The target is a proteinase inhibitor I42 chagasin domain-containing protein from Paenibacillus.

Target sequence: MIISIEEKDNGKILRLKKGEAFQITLLENASTGYTWLEEIVSEKNVVLLEKEDYVGNHTVIGGSGVRAWTYTANEAGQRKVRFHYQRPWLQEAVKSFEITVIVI

Starting minibinder sequence: QEKIDRFEPYDYGAYVIKDGQTYYVKNARITEDGKFQITFRNENDEEIIAEQISDKKVRFIFESGSTVEVDIQ

The two are predicted to dock like this:
């Protein structure tokens, strides 16, 4: 079983045991040039990113979809998993998402 | 001879065109100083890495190992 995390879960604290997995799903409207960027952090080994997916129609102007990241709990510790929704070259995020993951 | 045909993130979504093929964002990351790293992938699982190297410049890294640098606005 994999724990599902969605936009409504923004700001939550997720407590996991080593080996447990979770998936974050966020909406992305690719036609606007906006994409979710995962923030790189120093506590990189607490959870490991296993998979990234996009489910949507890239070939349709105005298309929208869902971007997903699957992580596993790897080492005891605490890590904030944070994303920014922005056009990469314009350095101004229009929204953000974060959770705090505690692995025991 | 490798090159980027089109890199137009602002108008129709974040994508890259190379050799007539469209590459979509597979993953994207950003450092605390605001520099991005994006992997693009096409329908054949070929990848191009875009790495921001300065405020105005992006390096594209192809599977062959070759690179090109492109100015951004």
């Amino acid at each position: 079983m994999i724990i599902s995390i969605e936009e409504k879960d923004n700001g939550k604290i997720l407590r996991l045991k080593k080996g447990e997995a979770f998936q974050i799903t966020l909406l992305e409207n690719a036609s606007t040039g906006y994409t979710w960027l995962e923030e790189i952090v120093s506590e990189k080994n607490v959870v490991l990113l296993e998979k990234e997916d996009y489910v949507g129609n890239h070939t349709v102007i105005g298309g929208s979809g869902v971007r997903a990241w699957t992580y596993t709990a790897n080492e005891a510790g605490q890590r904030k998993v944070r994303f920014h929704y922005q056009r990469p070259w314009l350095q101004e995020a229009v929204k953000s998402f974060e959770i705090t993951v505690i692995v025991i | 001879q490798e090159k980027i045909d089109r890199f137009e993130p602002y108008d129709y979504g974040a994508y890259v065109i190379k050799d007539g093929q469209t590459y979509y964002v597979k993953n994207a990351r950003i450092t605390e100083d605001g520099k991005f790293q994006i992997t693009f992938r096409n329908e054949n699982d070929e990848e191009i890495i875009a790495e921001q190297i300065s405020d105005k410049k992006v390096r594209f890294i192809f599977e062959s190992g070759s690179t090109v640098e492109v100015d951004i606005q």

All structures and binding outcomes here are computed predictions, and none comes from a measurement.

## Candidate 1: K26V/I30V

K26V/I30V is predicted to be harmful relative to the starting design, which remains the baseline. In the binder's second strand, K26 only grazes target E52 and R67, while I30 rests against target L37 and forms backbone hydrogen bonds with target E38 and I40. The candidate cannot be placed reliably on the target. A shorter side chain at 30 may give this strand pairing less support, but the swaps cannot be judged separately.

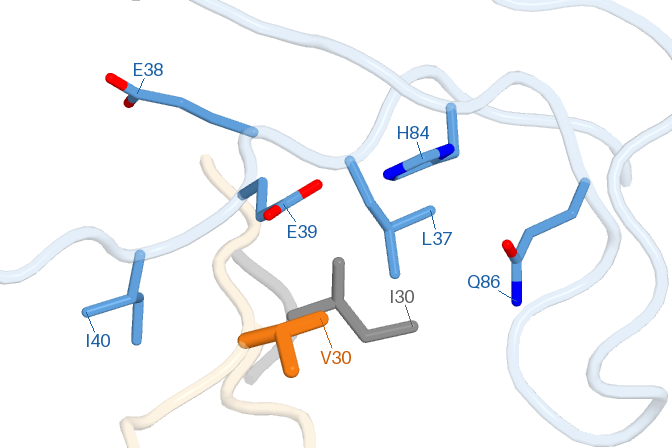
I30V laid onto the baseline pose near target L37, E38 and I40, with the old side chain gray, the new one orange and target residues blue. In every panel, a dashed line is a polar contact in that particular model; a bond that most other predictions lack is treated as absent in the text.

## Candidate 2: A28V

The A28V candidate is expected to be a weaker binder. Binder A28, also in the second strand, touches target L37 and pairs its backbone with target E38. With valine, no dependable binding pose emerges. Paired backbones must lie close together, so a branched side chain may need more room than this site offers.

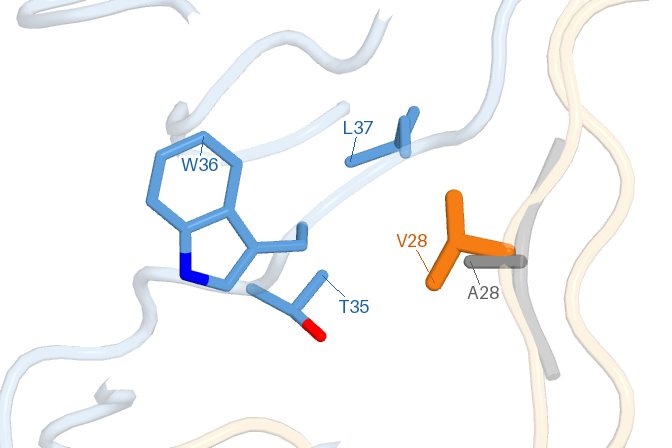
A28V laid onto the baseline pose beside target T35, W36 and L37.

## Candidate 3: G13L/N27Y

With G13L/N27Y, the modelled interface deteriorates. In the baseline, the binder's loop residue G13 shares a backbone hydrogen bond with target A30, and binder N27 lies against target E52. The candidate's placement is uncertain. Both swaps add bulk, and replacing glycine also restricts the loop's backbone, so either could be responsible.

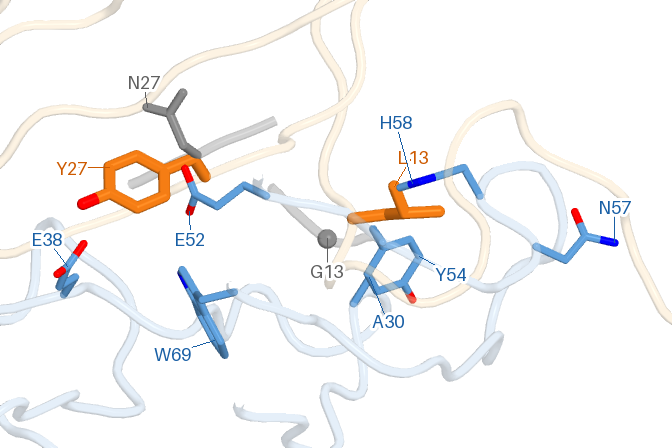
G13L/N27Y laid onto the baseline pose, with target residues including A30, E52 and Y54.

## Candidate 4: Y12H/G13F

Y12H/G13F is predicted to be harmful. It alters neighbouring binder loop residues: Y12, which contacts target I61, and G13, whose backbone bonds to target A30. The new contacts cannot be assigned with confidence. This candidate and the previous one both put a large side chain at 13, which casts suspicion on that change without isolating it.

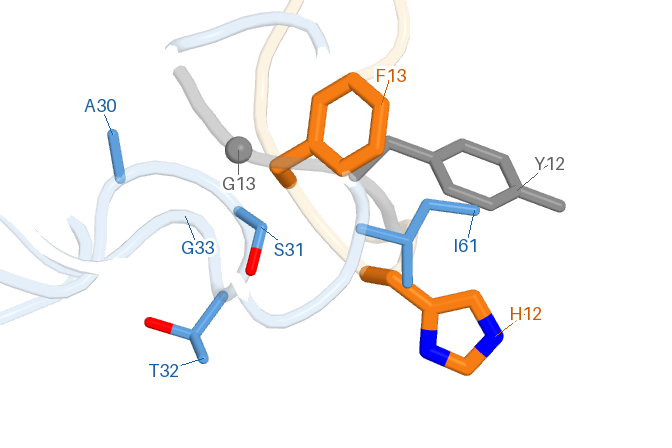
Y12H/G13F beside target A30, S31, T32, G33 and I61.

## Candidate 5: P9I/I38A

A weaker binder is expected from P9I/I38A. The binder's loop residue P9 and third-strand residue I38 both lie against target W89, and I38 also meets target P88. The candidate has no reliable pose. Losing proline may loosen the loop, while alanine offers much less nonpolar surface to the target's rings.

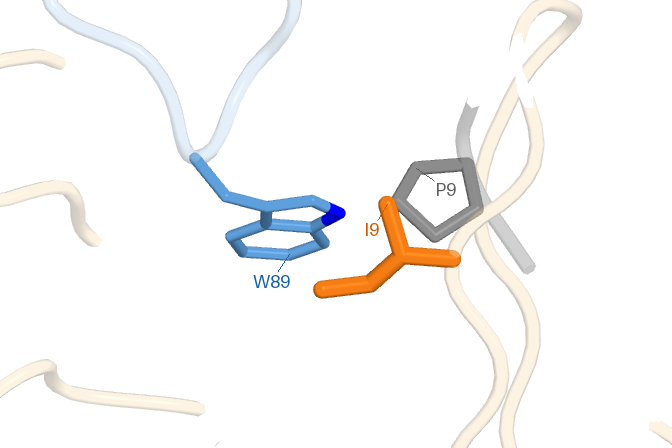
P9I beside target W89.

## Candidate 6: E32P

E32P is predicted to be helpful and enters the baseline. This binder loop position only brushes target I40, whether it holds glutamate or proline. Elsewhere, binder A14 gains contact with target G33, while binder Y10 leaves target W89 and binder G13 loses its bond to target A30. These mixed changes do not explain the gain. One possibility is that proline's ring steadies the loop just beyond the paired strand.

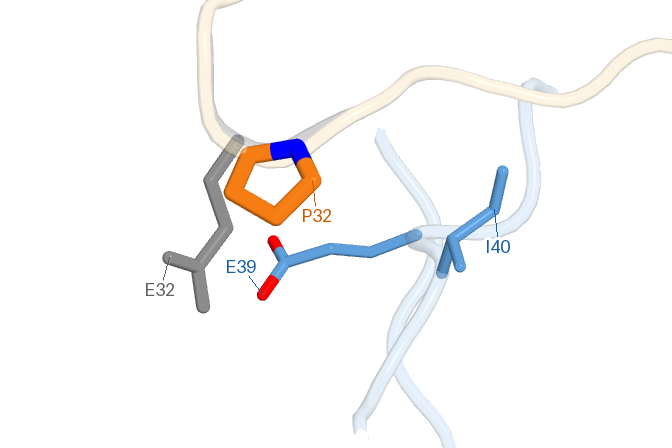
E32P near target E39 and I40.

## Candidate 7: Q52K

The modelled interface deteriorates when Q52K is added to the new baseline. In the binder's fourth strand, Q52 has only marginal contact with target Q91, whereas lysine lies against target W89. Among other shifts, binder I38 gains contact with that tryptophan, binder F36 trades it for target Q91, and binder A14 and I30 lose contact with target G33 and E39, respectively. The long lysine may earn its contact at the expense of the surrounding fit.

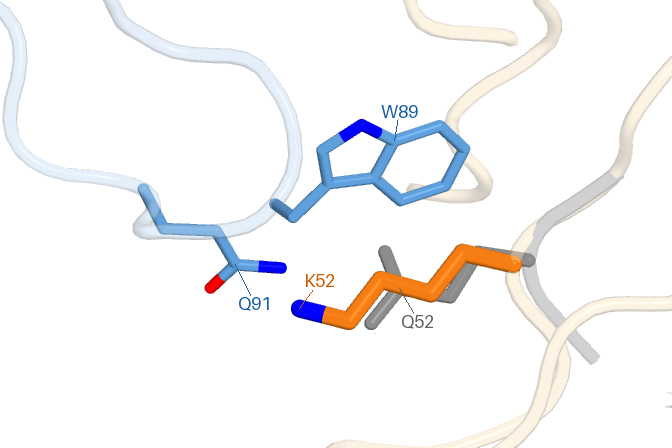
Q52K beside target W89 and Q91.

## Candidate 8: Y12N/V25T

Y12N/V25T is expected to give a weaker binder. In the baseline, binder Y12 now rests on target T32, and binder V25 both touches target R67 and hydrogen-bonds to it through the backbone. Their replacements merely skim the target, and binder A14 loses contact with target G33. Asparagine lacks the broad aromatic ring, and threonine exchanges a methyl for a hydroxyl, so reduced nonpolar contact is a plausible cause.

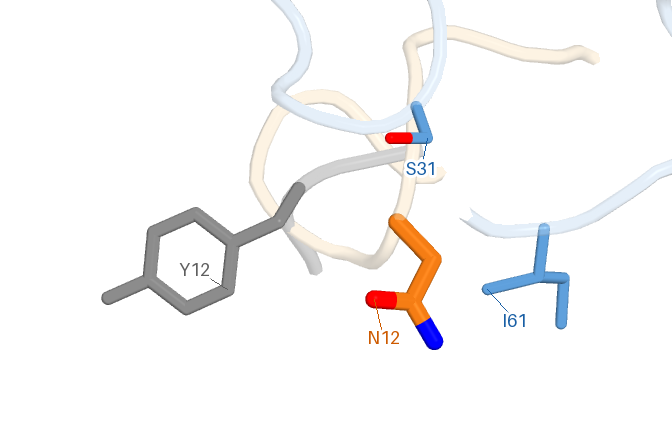
Y12N near target S31 and I61, with the baseline binder laid onto the candidate's pose.

## Candidate 9: V25L/I38L

V25L/I38L is predicted to be harmful. Binder L25 reaches target T35 but gives up valine's contact and backbone hydrogen bond with target R67. At binder position 38, leucine meets target P88 as isoleucine does. Binder Y10 and R29 gain contacts with target W89 and E38, respectively, while binder A14 leaves target G33. Losing the hold on target R67 may outweigh the gains, though neither swap is tested alone.

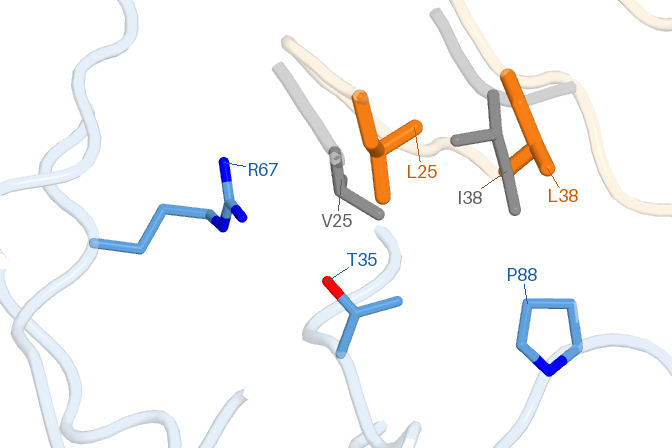
V25L/I38L with target T35, R67 and P88.

## Candidate 10: F36A/V58I

With F36A/V58I, the modelled interface improves, and both swaps join E32P in the baseline. Alanine in the binder's third strand keeps phenylalanine's contacts with target P88 and W89. In the fifth strand, I58 reaches target W89, where V58 has no consistent partner.

Binder I38 and F40 also close against this tryptophan, and the backbone of binder G13 hydrogen-bonds to it. Removing a bulky ring while lengthening another side chain may shape a better pocket for the indole, although the credit belongs to the pair.

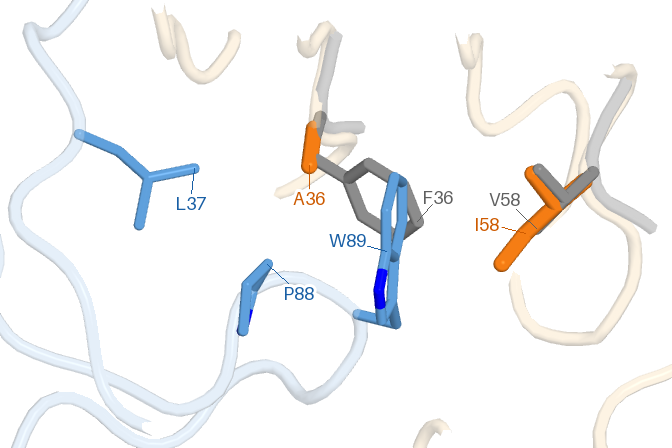
F36A/V58I with target L37, P88 and W89.

## Candidate 11: G13W

The G13W candidate is expected to be a much weaker binder. The new tryptophan lies against target E28 and A30 and hydrogen-bonds to the latter's backbone, but the bond from binder G13 to target W89 disappears. Together with the earlier leucine and phenylalanine candidates, this single swap suggests that the loop fits best without a bulky side chain here, even one that finds contacts of its own.

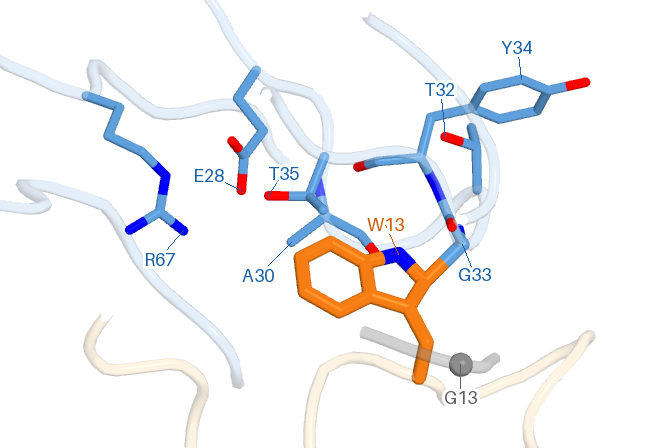
G13W among target residues including E28, A30 and G33.

## Candidate 12: A28E/A36Y

A28E/A36Y is predicted to be very harmful. Binder A28 sits against target L37 within the strand pairing, and binder A36 meets target P88 and W89. No trustworthy pose is found for the candidate. Glutamate would bring bulk and charge beside a nonpolar residue, while tyrosine would refill the space opened by F36A. Either could disrupt the fit.

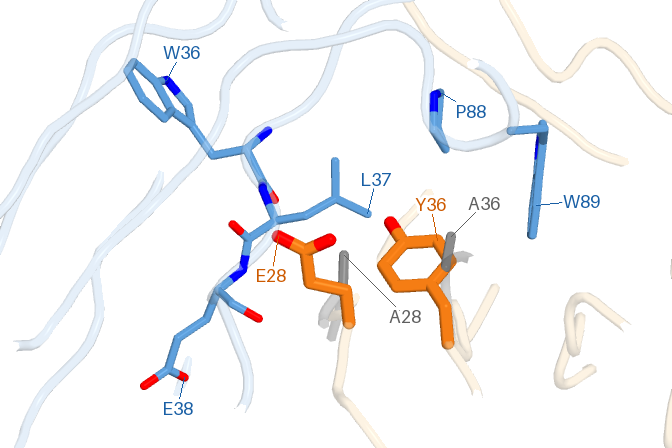
A28E/A36Y laid onto the baseline pose near target L37, E38, P88 and W89.

## Candidate 13: Y12T/D55H

Y12T/D55H is predicted to be harmless but brings no clear benefit, so the baseline stands. By now binder Y12 only grazes target S31 and G33, and threonine likewise skims the latter. In another binder loop, histidine replaces the hydrogen bond from D55 to target Q91 with a packing contact. Both positions appear to allow some latitude in this baseline.

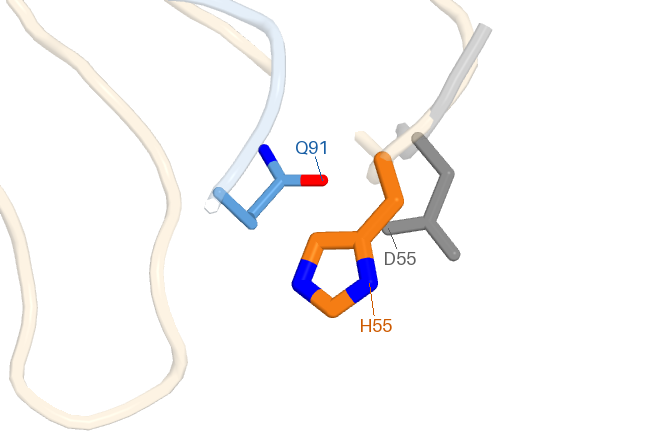
D55H beside target Q91.

## Candidate 14: N27S/I30L

A stronger binder is expected from N27S/I30L, and both swaps are carried forward. Binder N27 touches and hydrogen-bonds to target E52, which the shorter serine scarcely reaches. Binder L30 preserves the backbone bonds to target E38 and I40 and the contact with target L37, while exchanging target E39 for H84.

Leucine branches farther from the backbone than isoleucine and may fit better against the histidine ring. The serine could contribute too, since the swaps arrive together.

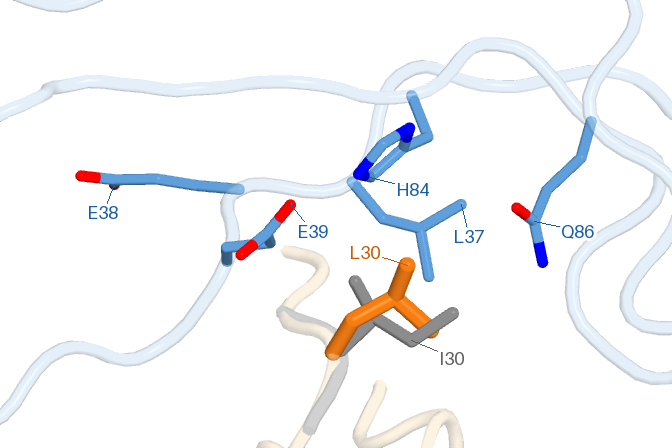
I30L among target L37, E38, E39, H84 and Q86.

## Candidate 15: A50G

The modelled interface deteriorates with A50G. The methyl group of A50, in the binder's fourth strand, touches target W89, whereas glycine hardly reaches it. Binder P9 and G13 also lose their interactions with the tryptophan, and binder Y10 loses its backbone hydrogen bond to target R87. Removing the methyl may leave a gap or make the strand more flexible, with effects that spread to the loop.

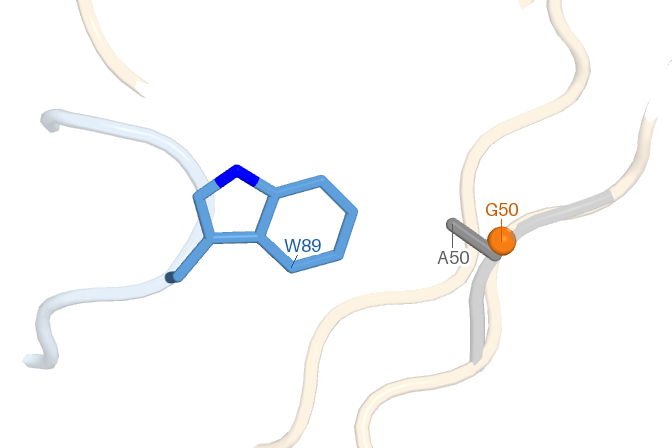
A50G beside target W89.

## Candidate 16: Y10G/V25F

Y10G/V25F is expected to give a far weaker binder. Binder Y10 lies against target L90 and bonds through its backbone to target R87, while glycine only brushes target G33. Binder F25 retains valine's contacts with target T35 and R67 but lacks the backbone bond to the arginine.

Although binder Y12 gains contact with target A30, binder P9 and G13 release target W89, and binder A14 leaves target G33. This pattern suggests a displaced loop, but each swap's share is unknown.

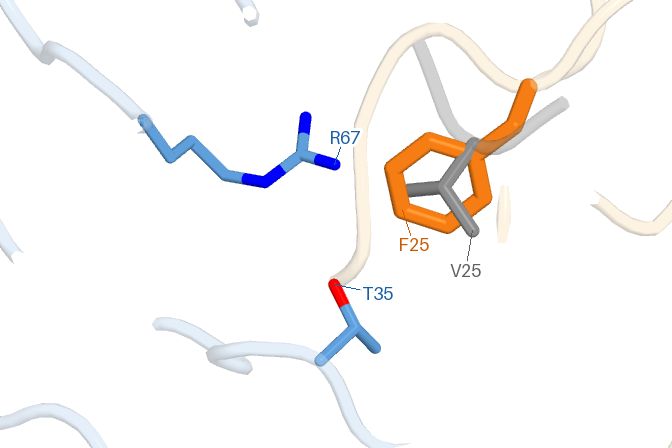
V25F beside target T35 and R67.

## Candidate 17: I58F

I58F is predicted to be very harmful. Binder position 58 still contacts target W89, yet binder G13 loses its hydrogen bond to that residue, and binder A14 and V25 lose contact with target G33 and T35, respectively. Valine falls short of the tryptophan and isoleucine reaches it, so phenylalanine may overfill the pocket and shift the partners.

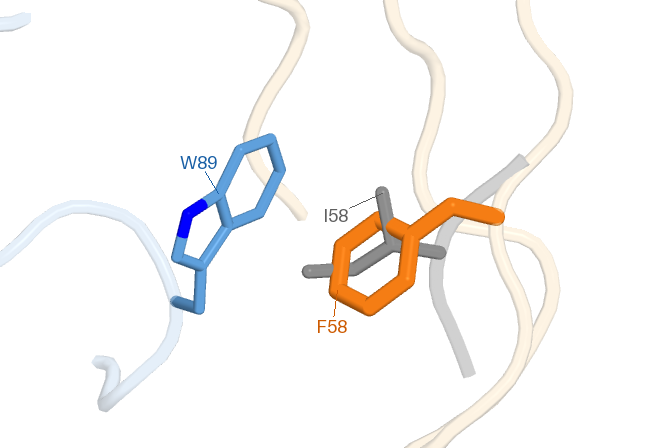
I58F beside target W89.

## The resulting design

The best design in the series is candidate 14, which carries N27S/I30L/E32P/F36A/V58I. Its interface is modelled with confidence, and it is expected to be a much stronger binder than the starting design.

Final sequence: QEKIDRFEPYDYGAYVIKDGQTYYVKSARLTPDGKAQITFRNENDEEIIAEQISDKKIRFIFESGSTVEVDIQ

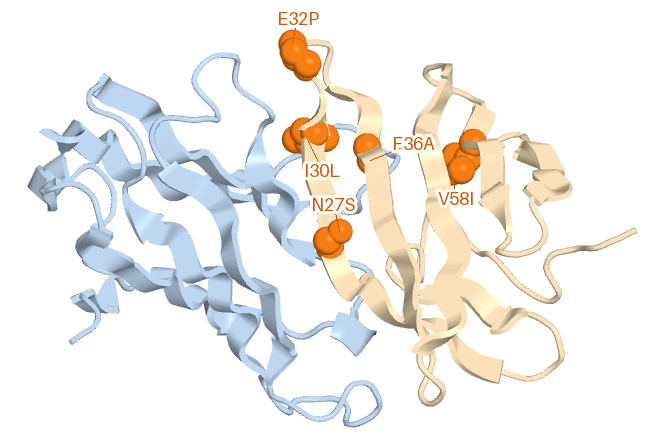
The whole final complex, with the target pale blue, the binder pale orange and the side chains of N27S/I30L/E32P/F36A/V58I as orange spheres.

The predictions favor a closely fitted, largely nonpolar pocket around target W89. Binder F7, P9, A36, I38, F40, A50, Q52 and I58 line it, with A36 and I38 also covering target P88. Size appears to matter as much as hydrophobicity: alanine at 36 with isoleucine at 58 is favored, whereas phenylalanine at 58 and glycine at 50 are not. Glutamine at 52, which hydrogen-bonds to the tryptophan's backbone, is preferred to lysine.

They also favor a binder strand paired with the backbone of target E38 and I40. It calls for a small alanine at 28 beside target L37, and leucine at 30 against target L37 and H84, accompanied by serine at 27. Binder V25 holds target T35 and R67, and every candidate replacing it fares worse, though always alongside another swap. Binder R29 forms salt bridges with target E38 and E52, but no alternative is tested there.

Finally, the predictions favor keeping binder Y10 and G13, whose backbones bond to target R87 and W89, respectively. Binder positions 12 and 55 appear more tolerant. The main things to avoid are bulk at binder positions 13 and 28, swaps that give up the final design's backbone hydrogen bonds, and side chains that either crowd target W89 or leave it uncovered.